Engineer: A tyrosine sits on a target helix, among isoleucines and a leucine. What protein is this?

Analyst: The target is a NERD domain-containing protein from Phaeodactylibacter sp., possibly just one domain of it. All structures and outcomes here are model predictions, not measurements.

Engineer: The target sequence is: MAFEESRLRFNFLEGHWEHLVKYDEEKDYRKLEQSIPGTKGVDFIGISNHDIFFFEVKNYRGHKIASKQKIDELEIIVAQKVRDTLGGIVGGVRNSTNREESWQQHLKFLGDKKKRLNIVLWIEEDPRHRQPKEQNIYSQILTQKLKQHLSWLSCKVIVANKANNPIIDKLQVDFLPEH

The starting 64-residue minibinder is: QDEDEFDFSLGDLYNPEGFLKNYDRLVKVLKASLERARKAGDTENAEEIEQLLKDIDEYAAEIQ

In silico complex, binder last:
Amino acid sequence: MAFEESRLRFNFLEGHWEHLVKYDEEKDYRKLEQSIPGTKGVDFIGISNHDIFFFEVKNYRGHKIASKQKIDELEIIVAQKVRDTLGGIVGGVRNSTNREESWQQHLKFLGDKKKRLNIVLWIEEDPRHRQPKEQNIYSQILTQKLKQHLSWLSCKVIVANKANNPIIDKLQVDFLPEH
Amino acid sequence: QDEDEFDFSLGDLYNPEGFLKNYDRLVKVLKASLERARKAGDTENAEEIEQLLKDIDEYAAEIQ
């Protein structure tokens, strides 16, 4: 199954994923967003084996070095999206007419301490402005800072890109043409 | 002990000059985070922080 987001194609490898949704396009999410303006959900949600995954995508390719303000706001925005998504899943369980089973499975995993919640922040930067070693170091620092903002939530944080993909056995990402 | 908080912005580190200026504080914050991970039994996160400390030490030496 493949999702497209921000000129990237996310290829979720067959046999690895269940209850995979492009959350920001779901009817139940849109109802929440319309009811509470300013609500933001993550891009994708899926279950793989004993883990539930939230995916947020930021594609900065084609831009110069990201501004200090964009970098400073990123971890707070991602944490807010995670919070709003948790609420949206519960709302889906209570109100959905067409996706109830998926929301129920997502909620079941989120409430089980034996299941891992993984927050995947997928960030692509223009390689002409930052070497891979620098990108990896900044990704690791961002991982630790985001973990602090999510300290109220027992979760794993993964900051990844195509060149440094720790879940390549489950997910492969292609760049889409922007020309 | 507020110096042990991750209270400086990532944007301040996003260039070599800013990284070097804030390096000692970054190391202090990460070492505090490492201690918390070890006390919590979070061995996976502790290993990630240990590797990050090694990587930033090498990077700081490279860009000086």

How do they meet?

Analyst: A binder loop lies by that tyrosine, the target's Tyr138, and reaches target Ile71 and Asp72. The binder's second helix follows the target from Lys133 to Lys147.

Engineer: What does Leu52 to Phe do, in that second helix?

Analyst: Leucine rests against target Gln140 and Ile141. The mutant is a poorer predicted binder. The ring also reaches target Gln144, but binder Leu30 and Asn45 lose contacts with that glutamine, suggesting that the extra bulk displaces its neighbours.

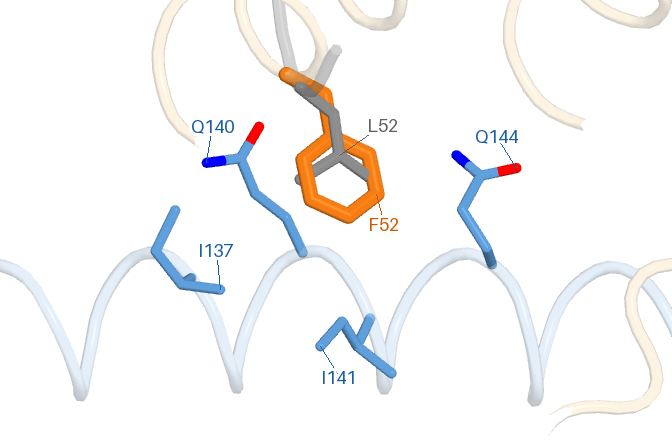
Leu52 to Phe near target Gln140, Ile141 and Gln144, with the old side chain gray, the new one orange and target residues blue. Only one of the repeated predictions is pictured each time, with dashes for its possible hydrogen bonds; the description keeps to bonds found in a majority of the models.

Engineer: And Ser9 to Lys, in the loop?

Analyst: Serine hydrogen-bonds to target Asp72. This mutation is predicted to improve binding and enters the parent sequence. Lysine lies against Asp72 without forming a salt bridge. Its charge may suit the acidic neighbour, but the contacts don't establish why it helps.

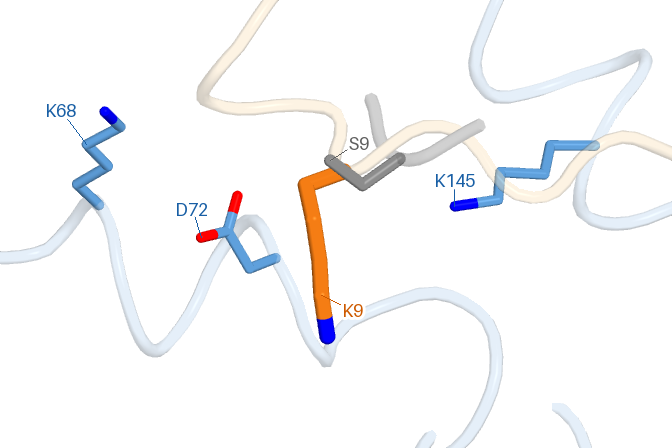
Ser9 to Lys near target Lys68, Asp72 and Lys145.

Engineer: What about Lys9 to Pro with Leu52 to Ala?

Analyst: Lys9 touches target Asp72, while Leu52 meets Gln140 and Ile141. The pair makes a far poorer predicted binder. Proline still touches Asp72, but alanine no longer reaches Ile141. Lost hydrophobic contact or a constrained loop could be responsible; the two can't be separated.

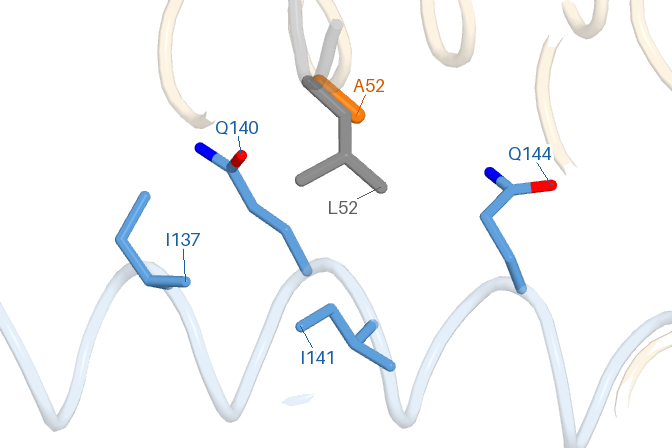
Leu52 to Ala near target Gln140 and Ile141.

Engineer: How does Glu5 to Tyr fare?

Analyst: This loop glutamate only grazes target Gln148. Predicted binding is essentially unchanged, so Glu5 stays. Tyrosine settles against Gln148, a peripheral contact that apparently adds little.

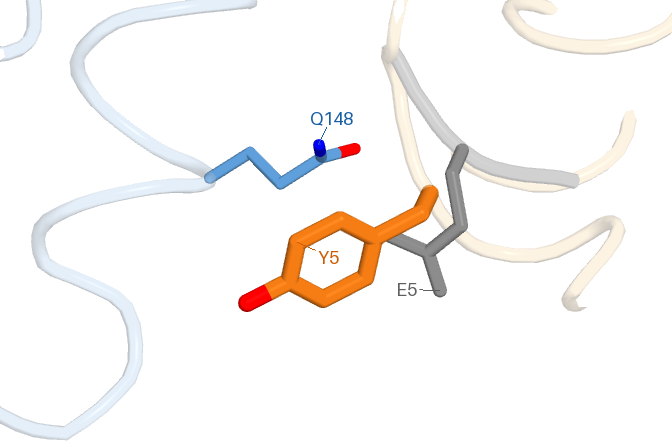
Glu5 to Tyr beside target Gln148.

Engineer: Take Leu10 to Met together with Ser33 to Arg.

Analyst: Leu10, in the loop, contacts target Ile71, Ile141, Leu142 and Lys145. Ser33, in the first helix, has no stable partner. The mutant is a better predicted binder and becomes the parent sequence. Methionine trades Ile71 for Tyr138 in this model, and arginine hydrogen-bonds to target Gln144, including its backbone. Flexible hydrophobic filling and longer polar reach could both help, but neither is isolated.

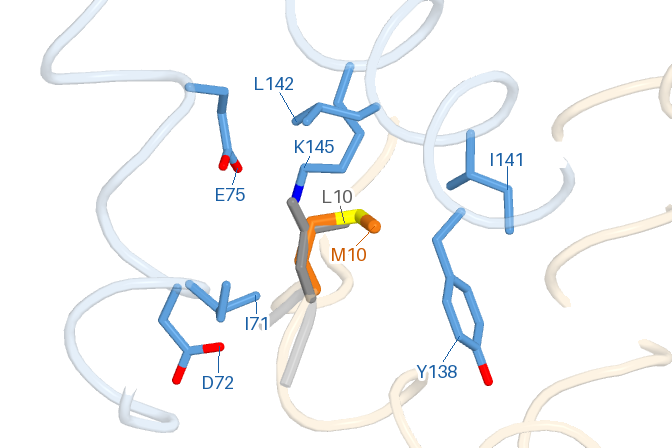
Leu10 to Met near target Ile71, Tyr138, Ile141, Leu142 and Lys145.

Engineer: What happens with Asp55 to Asn?

Analyst: The aspartate, in the second helix, hydrogen-bonds to target Gln140. The mutant is neither a better nor a poorer predicted binder, and Asp55 remains. Asparagine keeps the bond and touches target Ile137, so the charge seems unnecessary.

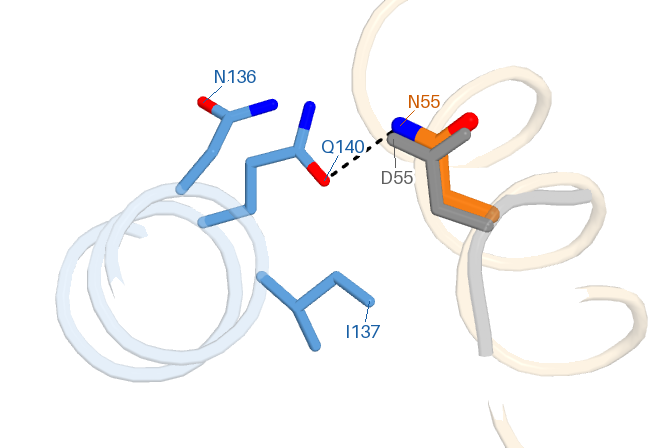
Asp55 to Asn near target Ile137 and Gln140.

Engineer: And Lys9 to Arg plus Arg33 to His?

Analyst: Lys9 sits against target Asp72, and Arg33 bonds to Gln144. Together the mutations are predicted to impair binding. Arg9 still meets Asp72, but histidine bonds to target Gln148 instead of Gln144, and binder Asp12 loses its salt bridge to target Lys68. Histidine may be too short, though either mutation could be responsible.

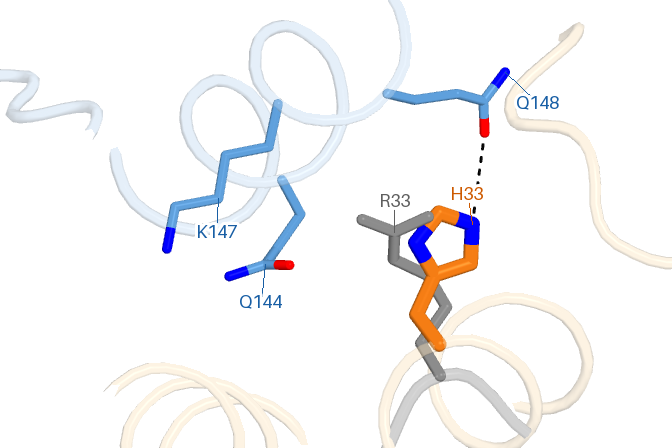
Arg33 to His near target Gln144 and Gln148.

Engineer: What does Ile49 to Thr change?

Analyst: Isoleucine, in the second helix, leans on target Gln144. Threonine gives a poorer predicted binder. It hydrogen-bonds to Gln144, while binder Asn45 loses its own bond there. The new bond probably fails to replace the larger nonpolar surface.

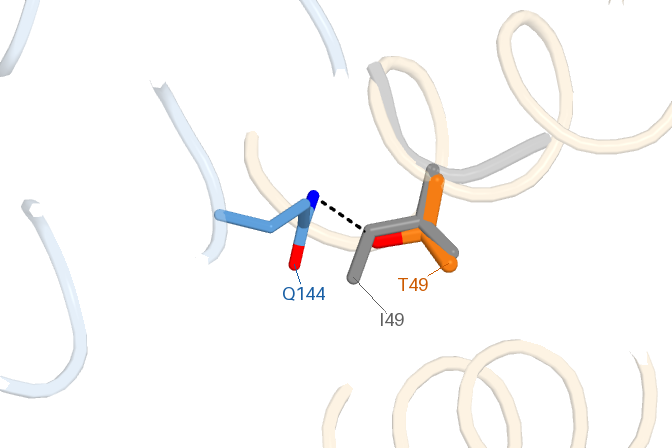
Ile49 to Thr beside target Gln144.

Engineer: Back in the loop, what about Tyr14 to Glu?

Analyst: The ring contacts target Ile71, Arg130 and Tyr138. Predicted binding holds about level, and the parent sequence stands. Glutamate touches target Lys68 and forms a salt bridge with Arg130, perhaps offsetting the lost ring contacts and Asp12's lost bridge.

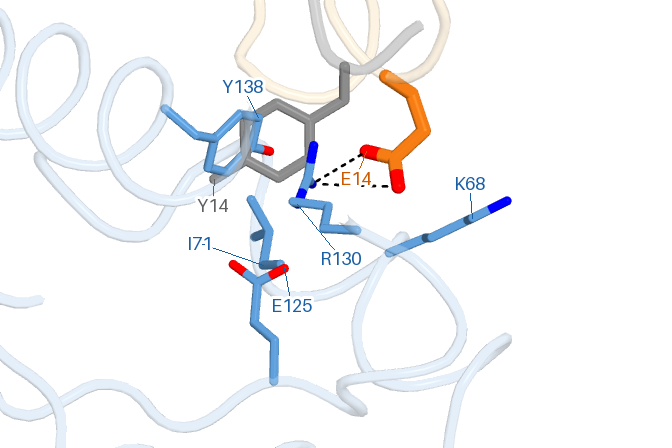
Tyr14 to Glu near target Lys68, Ile71, Arg130 and Tyr138.

Engineer: And Phe6 to Pro?

Analyst: This loop residue lies along target Gln144, Lys145 and Gln148, with a backbone hydrogen bond to Gln148. The mutation has little predicted effect on binding and isn't kept. Proline makes no lasting contact, but binder Asp7 and Phe8 gain contacts with Lys145, which may compensate.

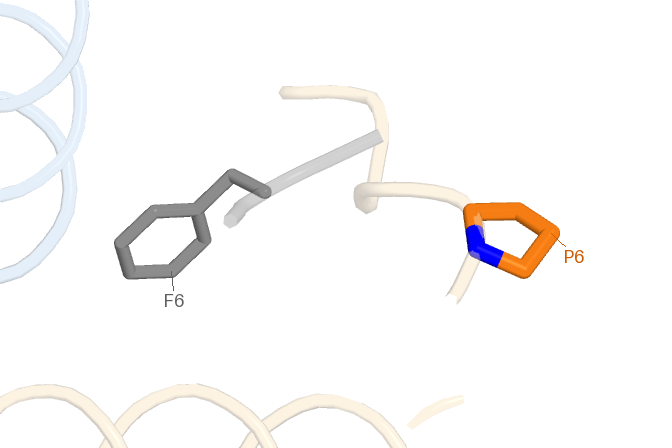
Phe6 to Pro, with the old binder laid onto the new pose and no target residue close enough to draw.

Engineer: How does Tyr14 to Ile compare?

Analyst: Tyrosine again starts against target Ile71, Arg130 and Tyr138. Binding is predicted to stay about the same, so Tyr14 stays. Isoleucine reaches all three, suggesting that an aromatic ring is optional.

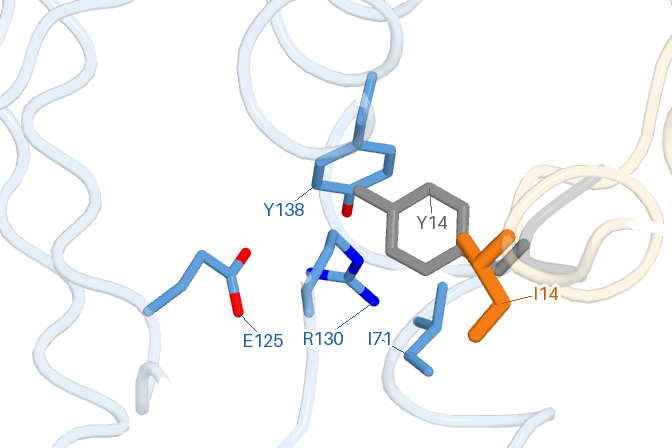
Tyr14 to Ile near target Ile71, Arg130 and Tyr138.

Engineer: Next door, what does Leu13 to Arg do?

Analyst: Leucine touches target Ile141, and its backbone hydrogen-bonds to Tyr138. The mutation is predicted to impair binding severely. Arginine loses both contacts and only brushes target Arg130, while binder Met10 leaves target Leu142 and Lys145. A charge probably suits this hydrophobic patch poorly and shifts the loop.

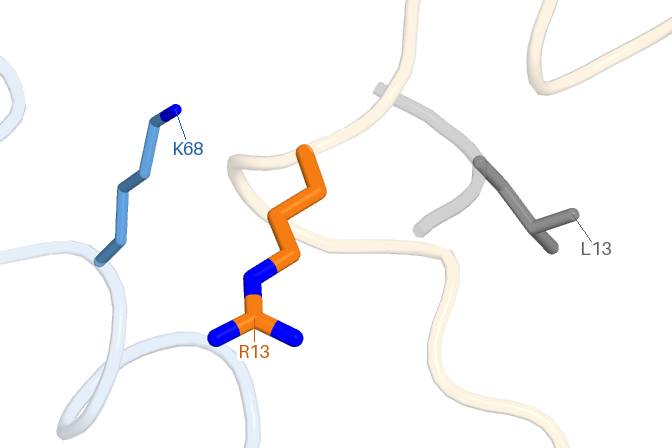
Leu13 to Arg near target Lys68, with the old binder laid onto the new pose.

Engineer: What about Tyr14 to Asn?

Analyst: That replaces the ring lying against target Ile71, Arg130 and Tyr138. The mutant is a comparable predicted binder and isn't carried forward. Asparagine makes just a hydrogen bond to Arg130, which apparently suffices.

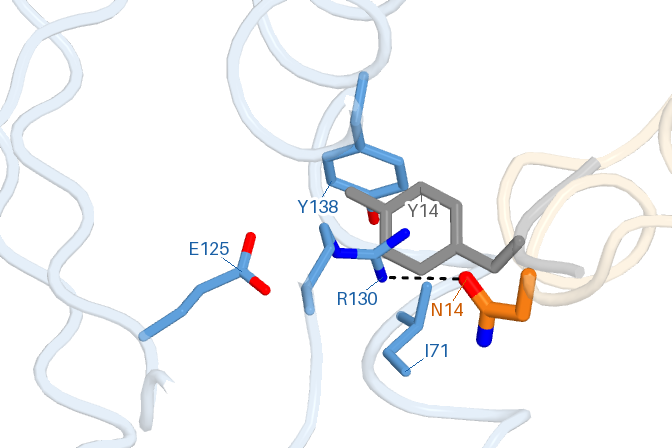
Tyr14 to Asn near target Ile71, Arg130 and Tyr138.

Engineer: And Tyr14 to Phe?

Analyst: This removes the hydroxyl from the ring touching those same target residues. Predicted binding hardly moves, leaving the parent sequence as it is. Phenylalanine contacts target Ile71, Tyr138 and Ile141, and its backbone bonds to Arg130. The hydroxyl seems dispensable.

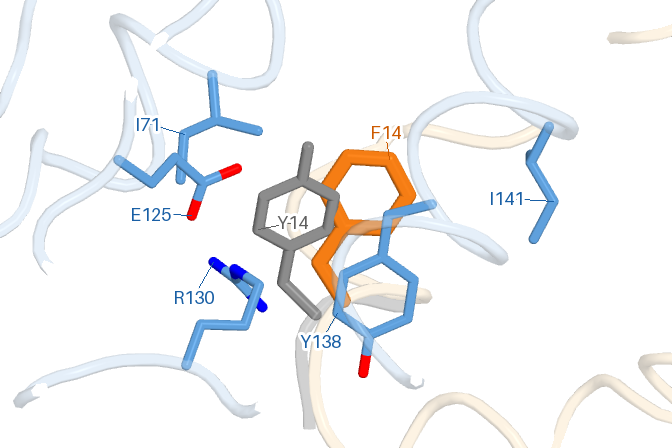
Tyr14 to Phe near target Ile71, Arg130, Tyr138 and Ile141.

Engineer: What follows from Asp12 to Thr?

Analyst: The loop aspartate forms a salt bridge with target Lys68. No real change in binding is predicted, and Asp12 is retained. Threonine loses the bridge and merely skims target Asp72, so that charge pair probably contributes little.

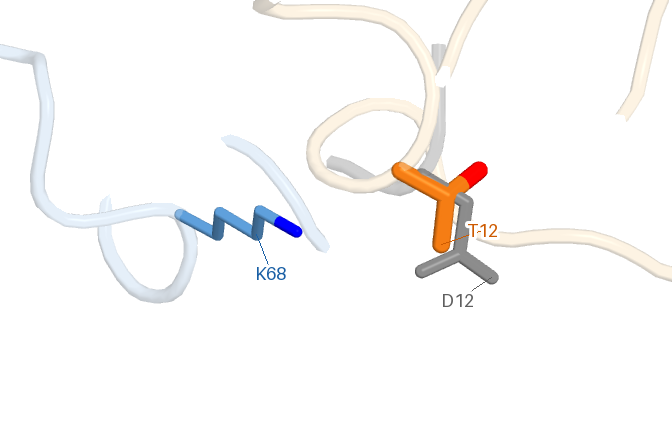
Asp12 to Thr beside target Lys68.

Engineer: How about Phe6 to Leu?

Analyst: Phenylalanine lies along target Gln144, Lys145 and Gln148. Leucine makes a better predicted binder and joins the parent sequence. It still touches Gln144 and Lys145, and its backbone bonds to Lys145 as well as Gln148. Binder Asn15 and Arg33 gain hydrogen bonds to target Tyr138 and Gln148, respectively. Leucine may seat the loop better while preserving contacts that proline gives up.

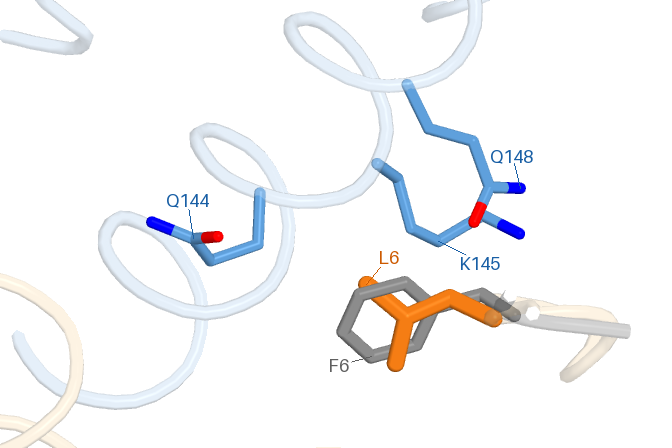
Phe6 to Leu near target Gln144, Lys145 and Gln148.

Engineer: And Tyr14 to Gly with Arg33 to Ser?

Analyst: Tyr14 meets target Ile71, Arg130 and Tyr138, while Arg33 bonds to Gln148 and the Gln144 backbone. This mutant is a much poorer predicted binder. Neither replacement holds a contact, and binder Leu13 and Asn15 lose their backbone bonds to Tyr138. Glycine may loosen the loop and serine lacks reach, but their shares are unknown.

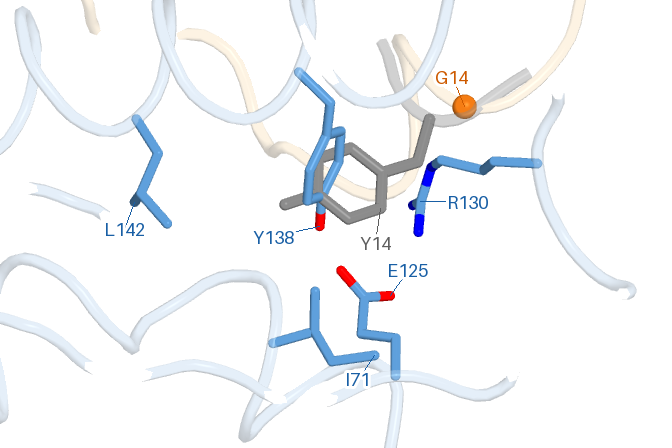
Tyr14 to Gly near target Ile71, Arg130 and Tyr138.

Engineer: Which design comes out best overall?

Analyst: The one carrying Phe6 to Leu, Ser9 to Lys, Leu10 to Met and Ser33 to Arg. It is a far better predicted binder than the start, with a confidently modelled interface.

Its sequence is: QDEDELDFKMGDLYNPEGFLKNYDRLVKVLKARLERARKAGDTENAEEIEQLLKDIDEYAAEIQ

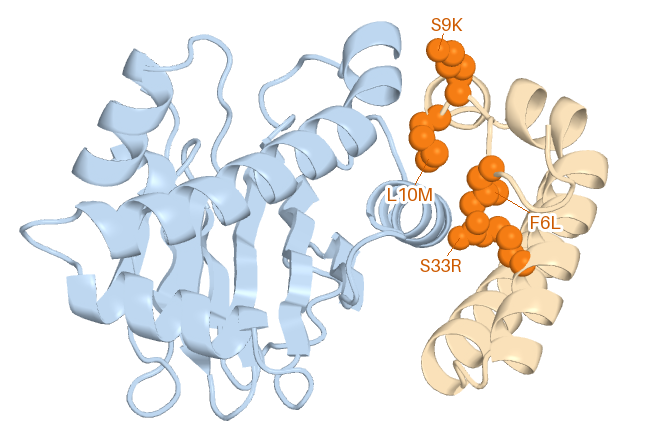
The final complex, with the target pale blue, the binder pale orange and side chains that differ from the start as orange spheres.

Engineer: So what does this target want from a binder?

Analyst: The predictions favor hydrophobic side chains around target Ile141, supplied by binder Met10, Leu13 and Leu52, and binder Leu6 and Ile49 against target Gln144. They favor lysine at binder position 9 beside target Asp72, and arginine at 33 reaching the Gln144 backbone, although Arg33 and Met10 are only supported as a pair. Loop backbone bonds and salt bridges from binder Glu44, Glu48 and Glu62 to basic target residues complete the interface, but no mutant alters those glutamates.

Binder positions 5, 12 and 55 tolerate the substitutions tried, and 14 accepts varied side chains that touch or bond to target Arg130. The predictions argue against arginine at 13, phenylalanine at 52 and threonine at 49. They also disfavor Pro9 with Ala52, Arg9 with His33, and Gly14 with Ser33, without showing which member of each pair is responsible.